# Mutational analysis of a minibinder against a DUF3791 protein

The target was a DUF3791 domain-containing protein from Bacteroides.

Target sequence: MERNFEFSETESRLAFAALCVECAAKRLGCTAGDMYRRMKRVGLIQQIARQLDPLHTQSREYVTQDIVNAVQRLEAQQGIEYKGKKSC

Starting binder sequence: MVELSEEEYLDLFFDVDEEVEELEEEEEIEEEIPEPTENSSIKDILAYLRRYLRRFLESEPFSPKEFVSVFKKFFKIIKKKKSQ

Predicted complex (target, then binder):
């Protein structure tokens, strides 16, 4: 089997999405549940599960920064006003 | 039994979060969580995976492939319990 990563593994996509949620939650200082709901509201969870390749992830800091930027960009595009609560 | 979508599995994974968060706030100490078995409840398996992920993200080196492997191992048990 070559090293190519497939999107055919449902569990792999789920695992990576969970990892991204936790990374963002730690960066923003909120619970993973709150972060998950925030990311889910804007459709980012589906984008991660369908479009990102975990094998091309380079560092914890890069993934974290990328996800935080994406959620904020999607919120702005959808007109969702983030209140900046302590937990997220 | 109805098979859950990918998003519904993530809903389950993070629904445990509020109960786990409350417990961790009270204790705030590191405790060993026994590795789940096929007899473990879905809630216990999810709690284990959540703690594993948190510890994984505090460790070096950062290897998402390693976490994915552990997740897949235990998630298959969850799918068996939900799916008939």
């Amino acid at each position: 089997m070559e090293r190519n990563f497939e999107f055919s593994e449902t569990e792999s996509r789920l695992a990576f999405a969970a990892l991204c949620v936790e990374c963002a939650a730690k960066r923003l200082g909120c619970t993973a549940g709150d972060m998950y709901r925030r990311m889910k509201r804007v459709g980012l969870i589906q984008q991660i599960a369908r479009q990102l390749d975990p094998l091309h992830t380079q560092s914890r800091e890069y993934v974290t920064q990328d996800i935080v930027n994406a959620v904020q960009r999607l919120e702005a595009q959808q007109g969702i006003e983030y209140k900046g609560k302590k937990s997220c | 039994m109805v098979e859950l979508s990918e998003e519904e599995y993530l809903d389950l994974f993070f629904d445990v979060d509020e109960e786990v968060e409350e417990l961790e706030e009270e204790e705030e100490i590191e405790e060993e969580i026994p590795e789940p078995t096929e007899n473990s409840s879905i809630k216990d398996i999810l709690a284990y995976l959540r703690r594993y992920l948190r510890r994984f993200l505090e460790s070096e080196p950062f290897s998402p492939k390693e976490f994915v492997s552990v997740f897949k191992k235990f998630f298959k048990i969850i799918k068996k319990k939900k799916s008939q």

All structures and changes in binding described here were computed, and none was measured.

## Trial 1: Asp11→Val/Leu57→Asp

In the starting binder, the first template, Asp11 of helix 1 hydrogen-bonded to target Tyr36 and formed a salt bridge with Lys40. Binder Leu57, in helix 3, rested against target Glu22 and Cys23, with a backbone hydrogen bond to Arg60. Predicted binding dropped sharply, and the variant could not be placed reliably on the target. Valine cannot form a salt bridge, and aspartate would bring negative charge toward target Glu22, so either mutation could have been responsible.

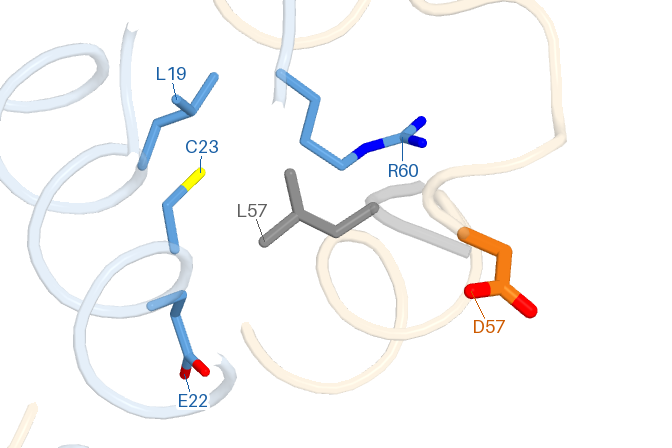
Leu57→Asp, overlaid on the template pose near target Leu19, Glu22, Cys23 and Arg60, with the old side chain gray, the new one orange and target residues blue. These views use one predicted model apiece and draw its polar contacts as dashes; the text follows the consensus of the predictions, so the two can differ.

## Trial 2: Phe67→Trp/Phe71→Lys

In binder helix 4, Phe67 contacted target Ala15 and Leu19, while Phe71 contacted Leu14 and Ala15. The variant was predicted to bind far worse and was dropped. No dependable pose emerged. Extra bulk at 67 or a charge at 71 may have disrupted the fit to this nonpolar surface.

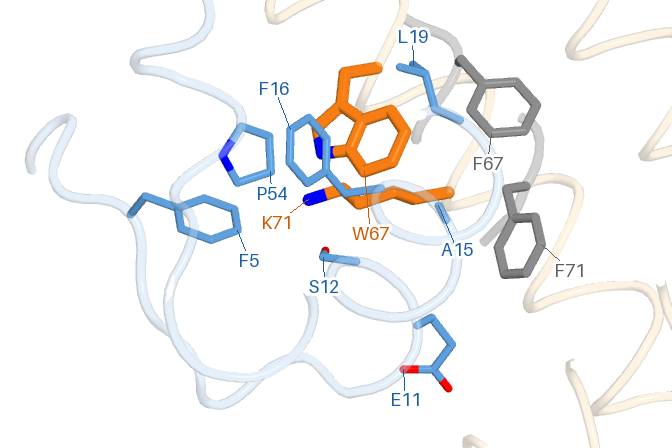
Phe67→Trp/Phe71→Lys, overlaid on the template pose near target Glu11, Ala15, Phe16 and Leu19.

## Trial 3: Phe71→Tyr

This mutation added a hydroxyl to the binder ring lying against target Leu14 and Ala15. With it applied, predicted binding was reduced, and the template stayed. Tyr71 kept only Ala15, and binder Phe75 also lost target Leu14. Poorer coverage of that leucine may have outweighed gains elsewhere, including new contacts with target Leu19.

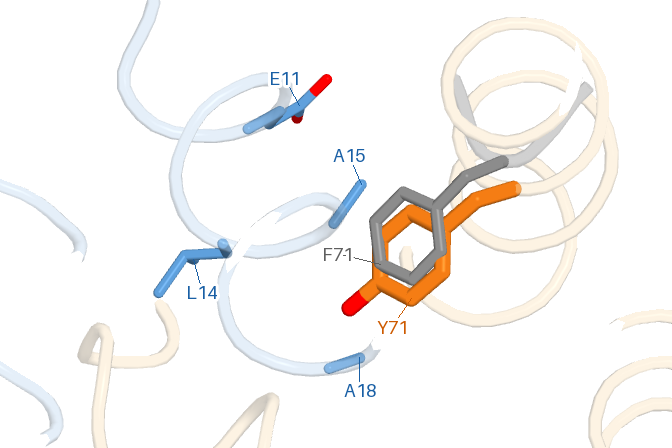
Phe71→Tyr beside target Glu11, Leu14, Ala15 and Ala18.

## Trial 4: Ser59→Trp

Binder Ser59, in the loop after helix 3, made a backbone hydrogen bond to target Arg60. In the model, tryptophan left the binder about as sticky as before and was not adopted. The bond persisted and the ring found no target partner, suggesting that the backbone did the work here.

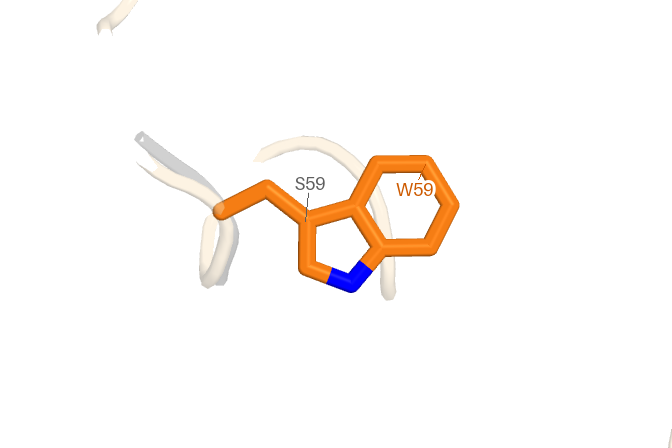
Ser59→Trp, with no target residue near enough to be drawn.

## Trial 5: Leu57→Val/Phe62→Trp

Binder Leu57 touched target Glu22, Cys23 and Arg60, and loop residue Phe62 lay against target Leu19, Thr57, Ser59 and Arg60. The predicted consequence was strengthened binding, and the variant became the template. Val57 preserved the leucine's contacts. Trp62 exchanged target Thr57 for Cys23 and hydrogen-bonded to the backbone of Gln58. Its larger ring and NH donor offer a plausible explanation, although neither mutation was tested alone.

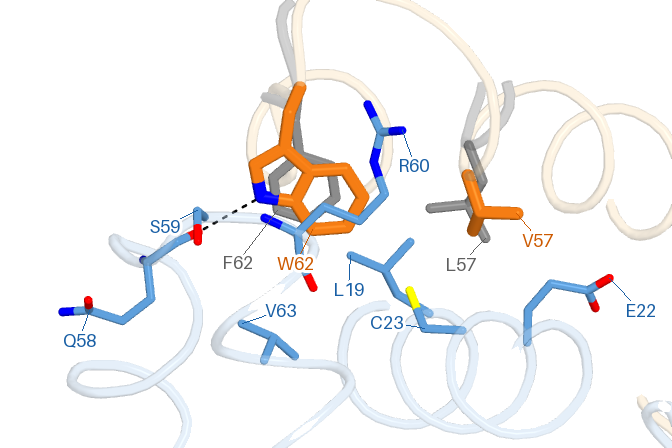
Leu57→Val/Phe62→Trp among target Leu19, Glu22, Cys23, Gln58, Ser59 and Arg60.

## Trial 6: Glu21→His/Leu53→Phe

Glu21 of binder helix 2 touched target Thr31, and Leu53 of helix 3 sat against target Ala18, Leu19 and Glu22. The variant lost much of its predicted affinity and was rejected. His21 still reached Thr31, but Phe53 retained only Glu22, and binder Phe13 and Pro64 also lost nonpolar contacts. The rigid ring may have fitted poorly, though the histidine could have contributed.

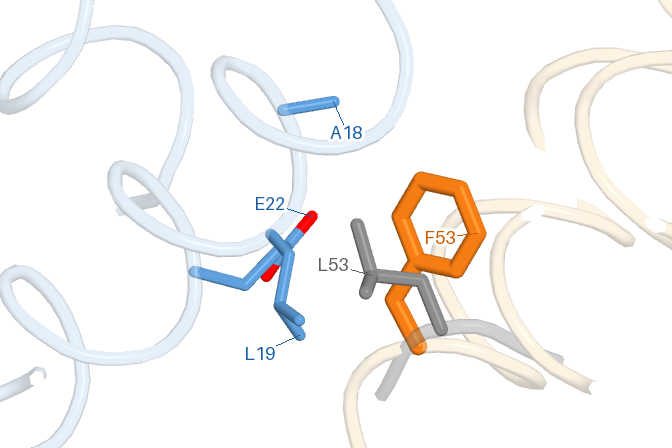
Leu53→Phe beside target Ala18, Leu19 and Glu22.

## Trial 7: Glu6→Asp/Phe71→Tyr

Glu6 of binder helix 1 contacted target Thr10 and Leu14 and paired with Arg13, while binder Phe71 covered target Leu14 and Ala15. Binding rose, according to the model, and both mutations entered the template. Asp6 instead lay against the like-charged target Glu11, and Tyr71 again touched only Ala15, so the local contacts did not explain the gain. Elsewhere, binder Glu7, Val57 and Pro64 gained target Gln46, Lys26 and Phe16, respectively. Because tyrosine alone had been unfavorable in trial 3, its effect may depend on the surrounding sequence.

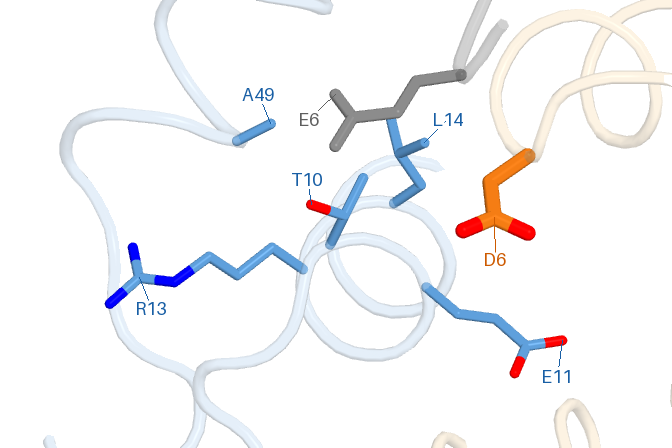
Glu6→Asp near target Thr10, Glu11, Arg13 and Leu14.

## Trial 8: Ser63→Asp

Binder Ser63, in the loop before helix 4, had no persistent target contact. The variant showed no clear predicted gain or loss and was set aside. Asp63 also lacked a partner, which probably made the added charge unimportant.

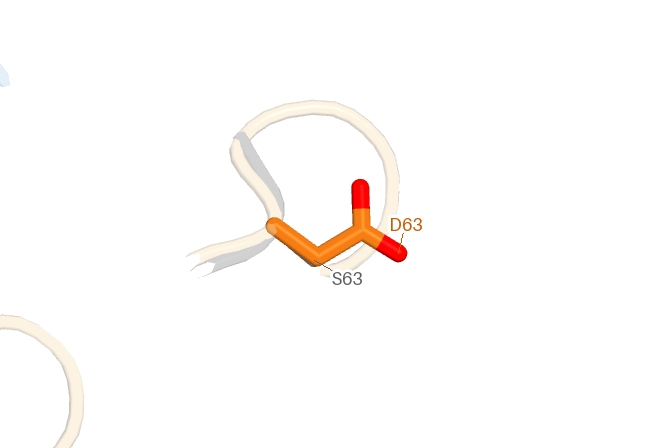
Ser63→Asp, with no target residue within drawing range.

## Trial 9: Glu18→Asp

Glu18 of binder helix 2 formed a salt bridge with target Arg37 while lying near the like-charged Asp34. With the side chain shortened, predicted binding was enhanced, and this variant became the template. Asp18 kept both relationships and added packing and a hydrogen bond with target Thr31. Binder Glu21 also gained a hydrogen bond to the backbone of target Gly33. The shorter acid apparently let this helix engage more polar groups without giving up its salt bridge.

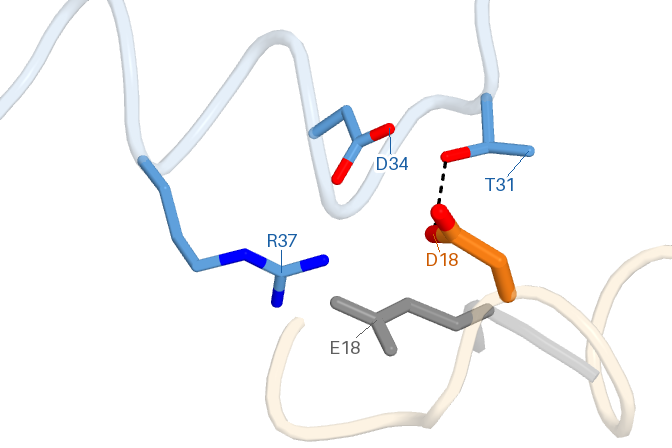
Glu18→Asp with target Thr31, Asp34 and Arg37.

## Trial 10: Tyr71→Arg

Binder Tyr71 rested on target Ala15. Arginine rendered the modelled binder far less sticky and was discarded. Arg71 still touched Ala15 but formed no salt bridge with the nearby target Glu11. An unpaired charge probably suits this nonpolar patch less well than an aromatic ring, consistent with the lysine-containing variant of trial 2.

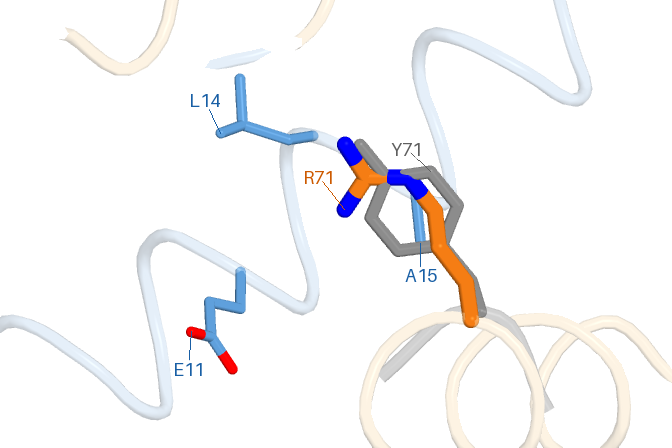
Tyr71→Arg near target Glu11, Leu14 and Ala15.

## Trial 11: Ser59→Gly/Lys76→Arg

Binder Ser59 held target Arg60 through a backbone hydrogen bond, whereas Lys76 of helix 4 had no lasting target contact. The computed consequence was greatly weakened binding, so the template was retained. Gly59 only grazed Arg60, and Arg76 made marginal contact with target Glu11. Binder Glu21 also lost its packing against target Thr31 and Ala32. A loop loosened by glycine was a possible cause, but this pair could not establish it.

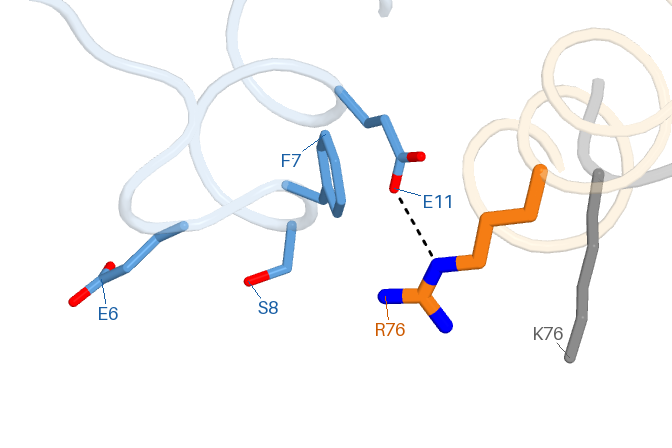
Lys76→Arg near target Glu6, Phe7, Ser8 and Glu11.

## Trial 12: Pro64→Val/Val68→Ile

In binder helix 4, Pro64 contacted target Phe16, Leu19 and His56, and Val68 contacted Ser12, Ala15 and Phe16. The variant lost a large part of its predicted affinity and was not kept. Val64 retained all three partners, while Ile68 lost Phe16. So small a change hardly accounts for the drop; removing proline's backbone constraint at the start of the helix may have mattered more.

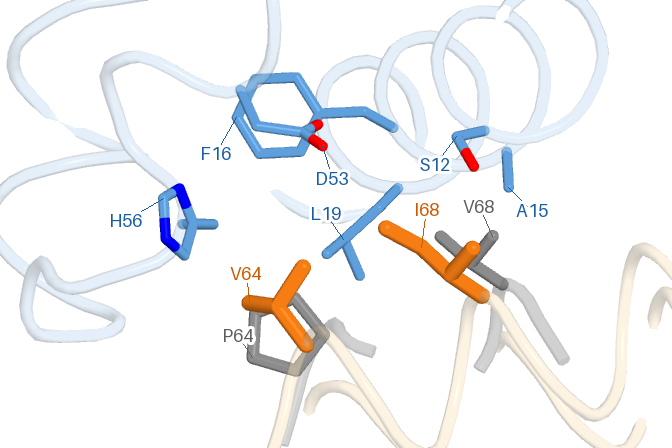
Pro64→Val/Val68→Ile against target Ser12, Ala15, Phe16, Leu19 and His56.

## Trial 13: Val68→Ile/Lys76→Arg

Binder Val68 touched target Ser12, Ala15 and Phe16, and binder Lys76 had no regular partner. Modelled binding held roughly steady, leaving the template unchanged. Ile68 kept all three contacts, and Arg76 made none consistently. Tolerance of this pair pointed toward Ser59→Gly and Pro64→Val as the likelier liabilities in the two preceding trials.

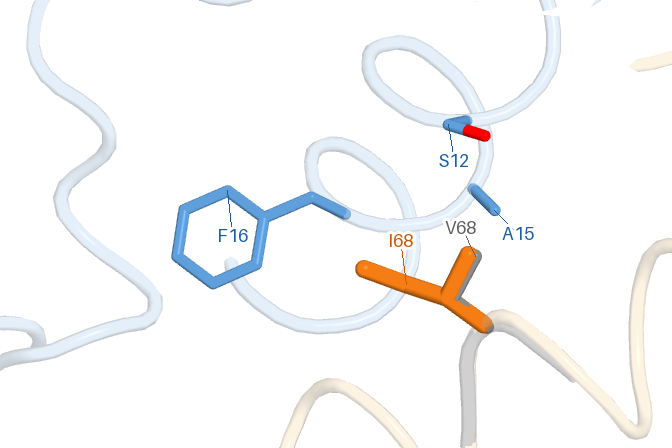
Val68→Ile beside target Ser12, Ala15 and Phe16.

## Trial 14: Asp17→Ser

Asp17, in the binder loop leading into helix 2, made no sustained target contact. The variant was predicted to bind worse and was dropped. Ser17 made no such contact either, but binder Asp18 lost target Thr31, and Glu21 lost its hydrogen bond to target Gly33. Although binder Arg50 gained a salt bridge to target Glu22, the losses suggested that Asp17 helps position helix 2.

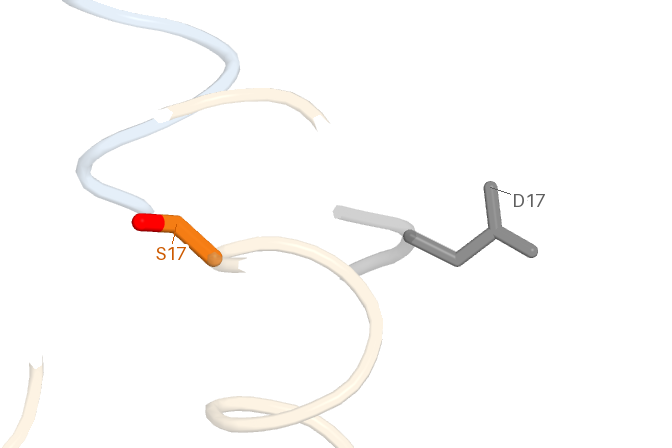
Asp17→Ser, with the old binder overlaid on the new pose and no target residue near enough to be drawn.

## Trial 15: Phe14→Asp/Asp18→Asn

Phe14 of binder helix 1 lay against target Ala18, Val21, Ala32 and Tyr36. Binder Asp18 bonded to target Thr31 and Arg37. With both replaced, predicted binding was severely reduced, and the variant was rejected. Neither new residue held a stable contact, and the pose shifted. Charge on a hydrophobic patch and loss of a salt bridge were both plausible causes that could not be separated.

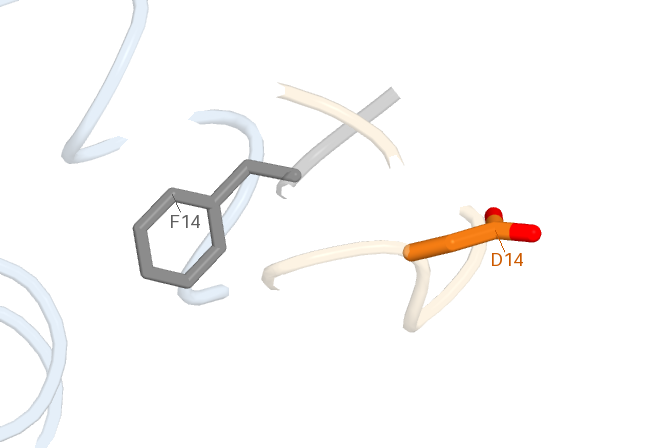
Phe14→Asp, with the old binder overlaid on the new pose and no target residue within drawing range.

## Trial 16: Ser59→Gly

Binder Ser59, whose backbone bonded to target Arg60, was here mutated alone. Glycine made the binder much less sticky in the prediction and was not retained. Position 59 lost the bond, although binder Glu60 gained one to Arg60, and helix 2 lost hydrogen bonds to target Thr31 and Gly33. Since tryptophan had been tolerated, glycine's flexibility was a likelier cause than loss of the serine hydroxyl.

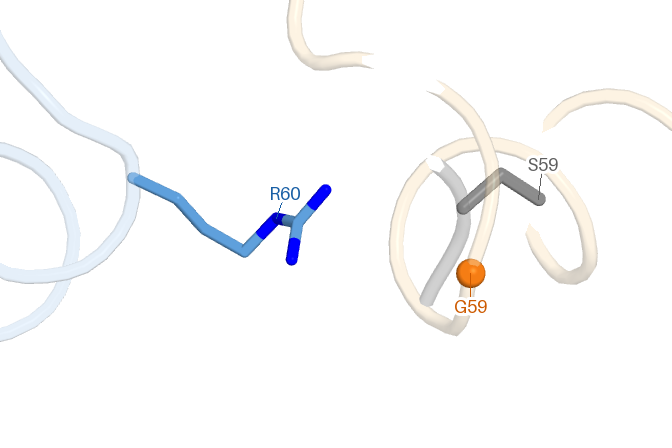
Ser59→Gly beside target Arg60.

## Trial 17: Glu25→Ser/Val68→Ile

Glu25 of binder helix 2 had no consistent target partner, while binder Val68 contacted target Ser12, Ala15 and Phe16. Predicted binding was essentially preserved, and the template stood. Ser25 remained unengaged, and Ile68 traded target Phe16 for Pro54, apparently an even exchange.

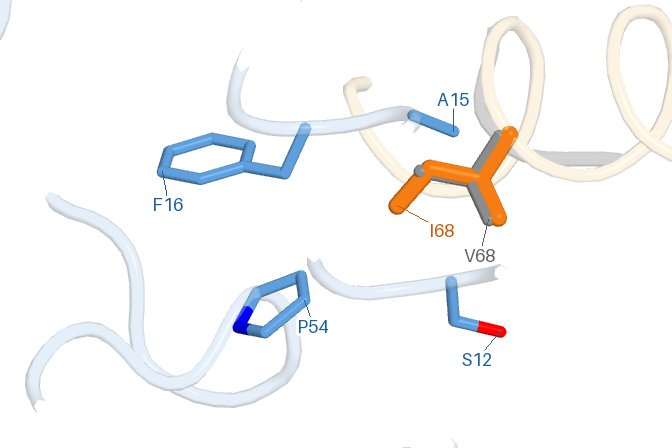
Val68→Ile among target Ser12, Ala15, Phe16 and Pro54.

## The best design and what the target favors

The best design came from trial 9 and carried Glu6→Asp/Glu18→Asp/Leu57→Val/Phe62→Trp/Phe71→Tyr. It was predicted to bind far better than the starting binder, with a confidently modelled interface.

Final binder sequence: MVELSDEEYLDLFFDVDDEVEELEEEEEIEEEIPEPTENSSIKDILAYLRRYLRRFVESEPWSPKEFVSVYKKFFKIIKKKKSQ

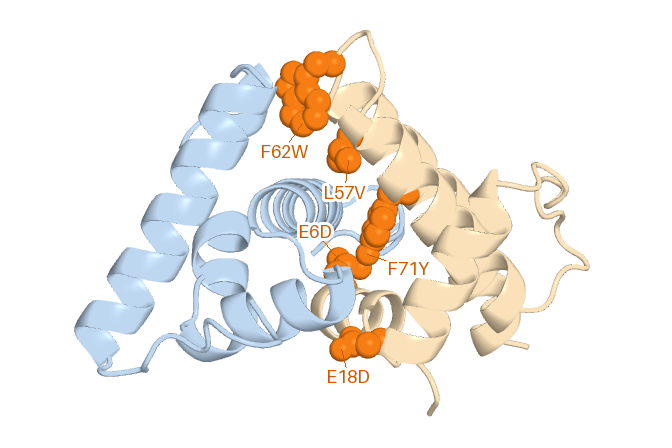
The final complex, with the target pale blue, the binder pale orange and the side chains that differ from the start as orange spheres.

The predictions favored hydrophobic coverage of the target helix running from Leu14 to Cys23. Binder Leu10 and Phe14 covered the side toward target Tyr36, while Leu53, Phe56, Trp62, Pro64 and Phe67 gathered around target Leu19. The preferred designs had aliphatic residues at binder positions 53, 57 and 68, aromatic rings at 14 and 71, and at 62 a tryptophan able to bond to the target backbone.

Around this core, the models favored acidic binder residues facing basic target ones: Asp11 with Lys40, Asp18 with Arg37, Glu58 with Lys26 and Glu60 with Arg60. At position 18, aspartate was preferred to glutamate and also reached target Thr31. Binder Lys79 supplied the opposite pairing with target Glu11.

The predictions argued against glycine at binder position 59, serine at 17 and arginine at 71. Less certainly, because the mutations came in pairs, they also disfavored charge at 14 or 57, larger rings at 53 or 67, removal of the acid at 11 or 18, and replacement of Pro64. The substitutions tried at 25, 63, 68 and 76 appeared tolerable but offered no predicted benefit.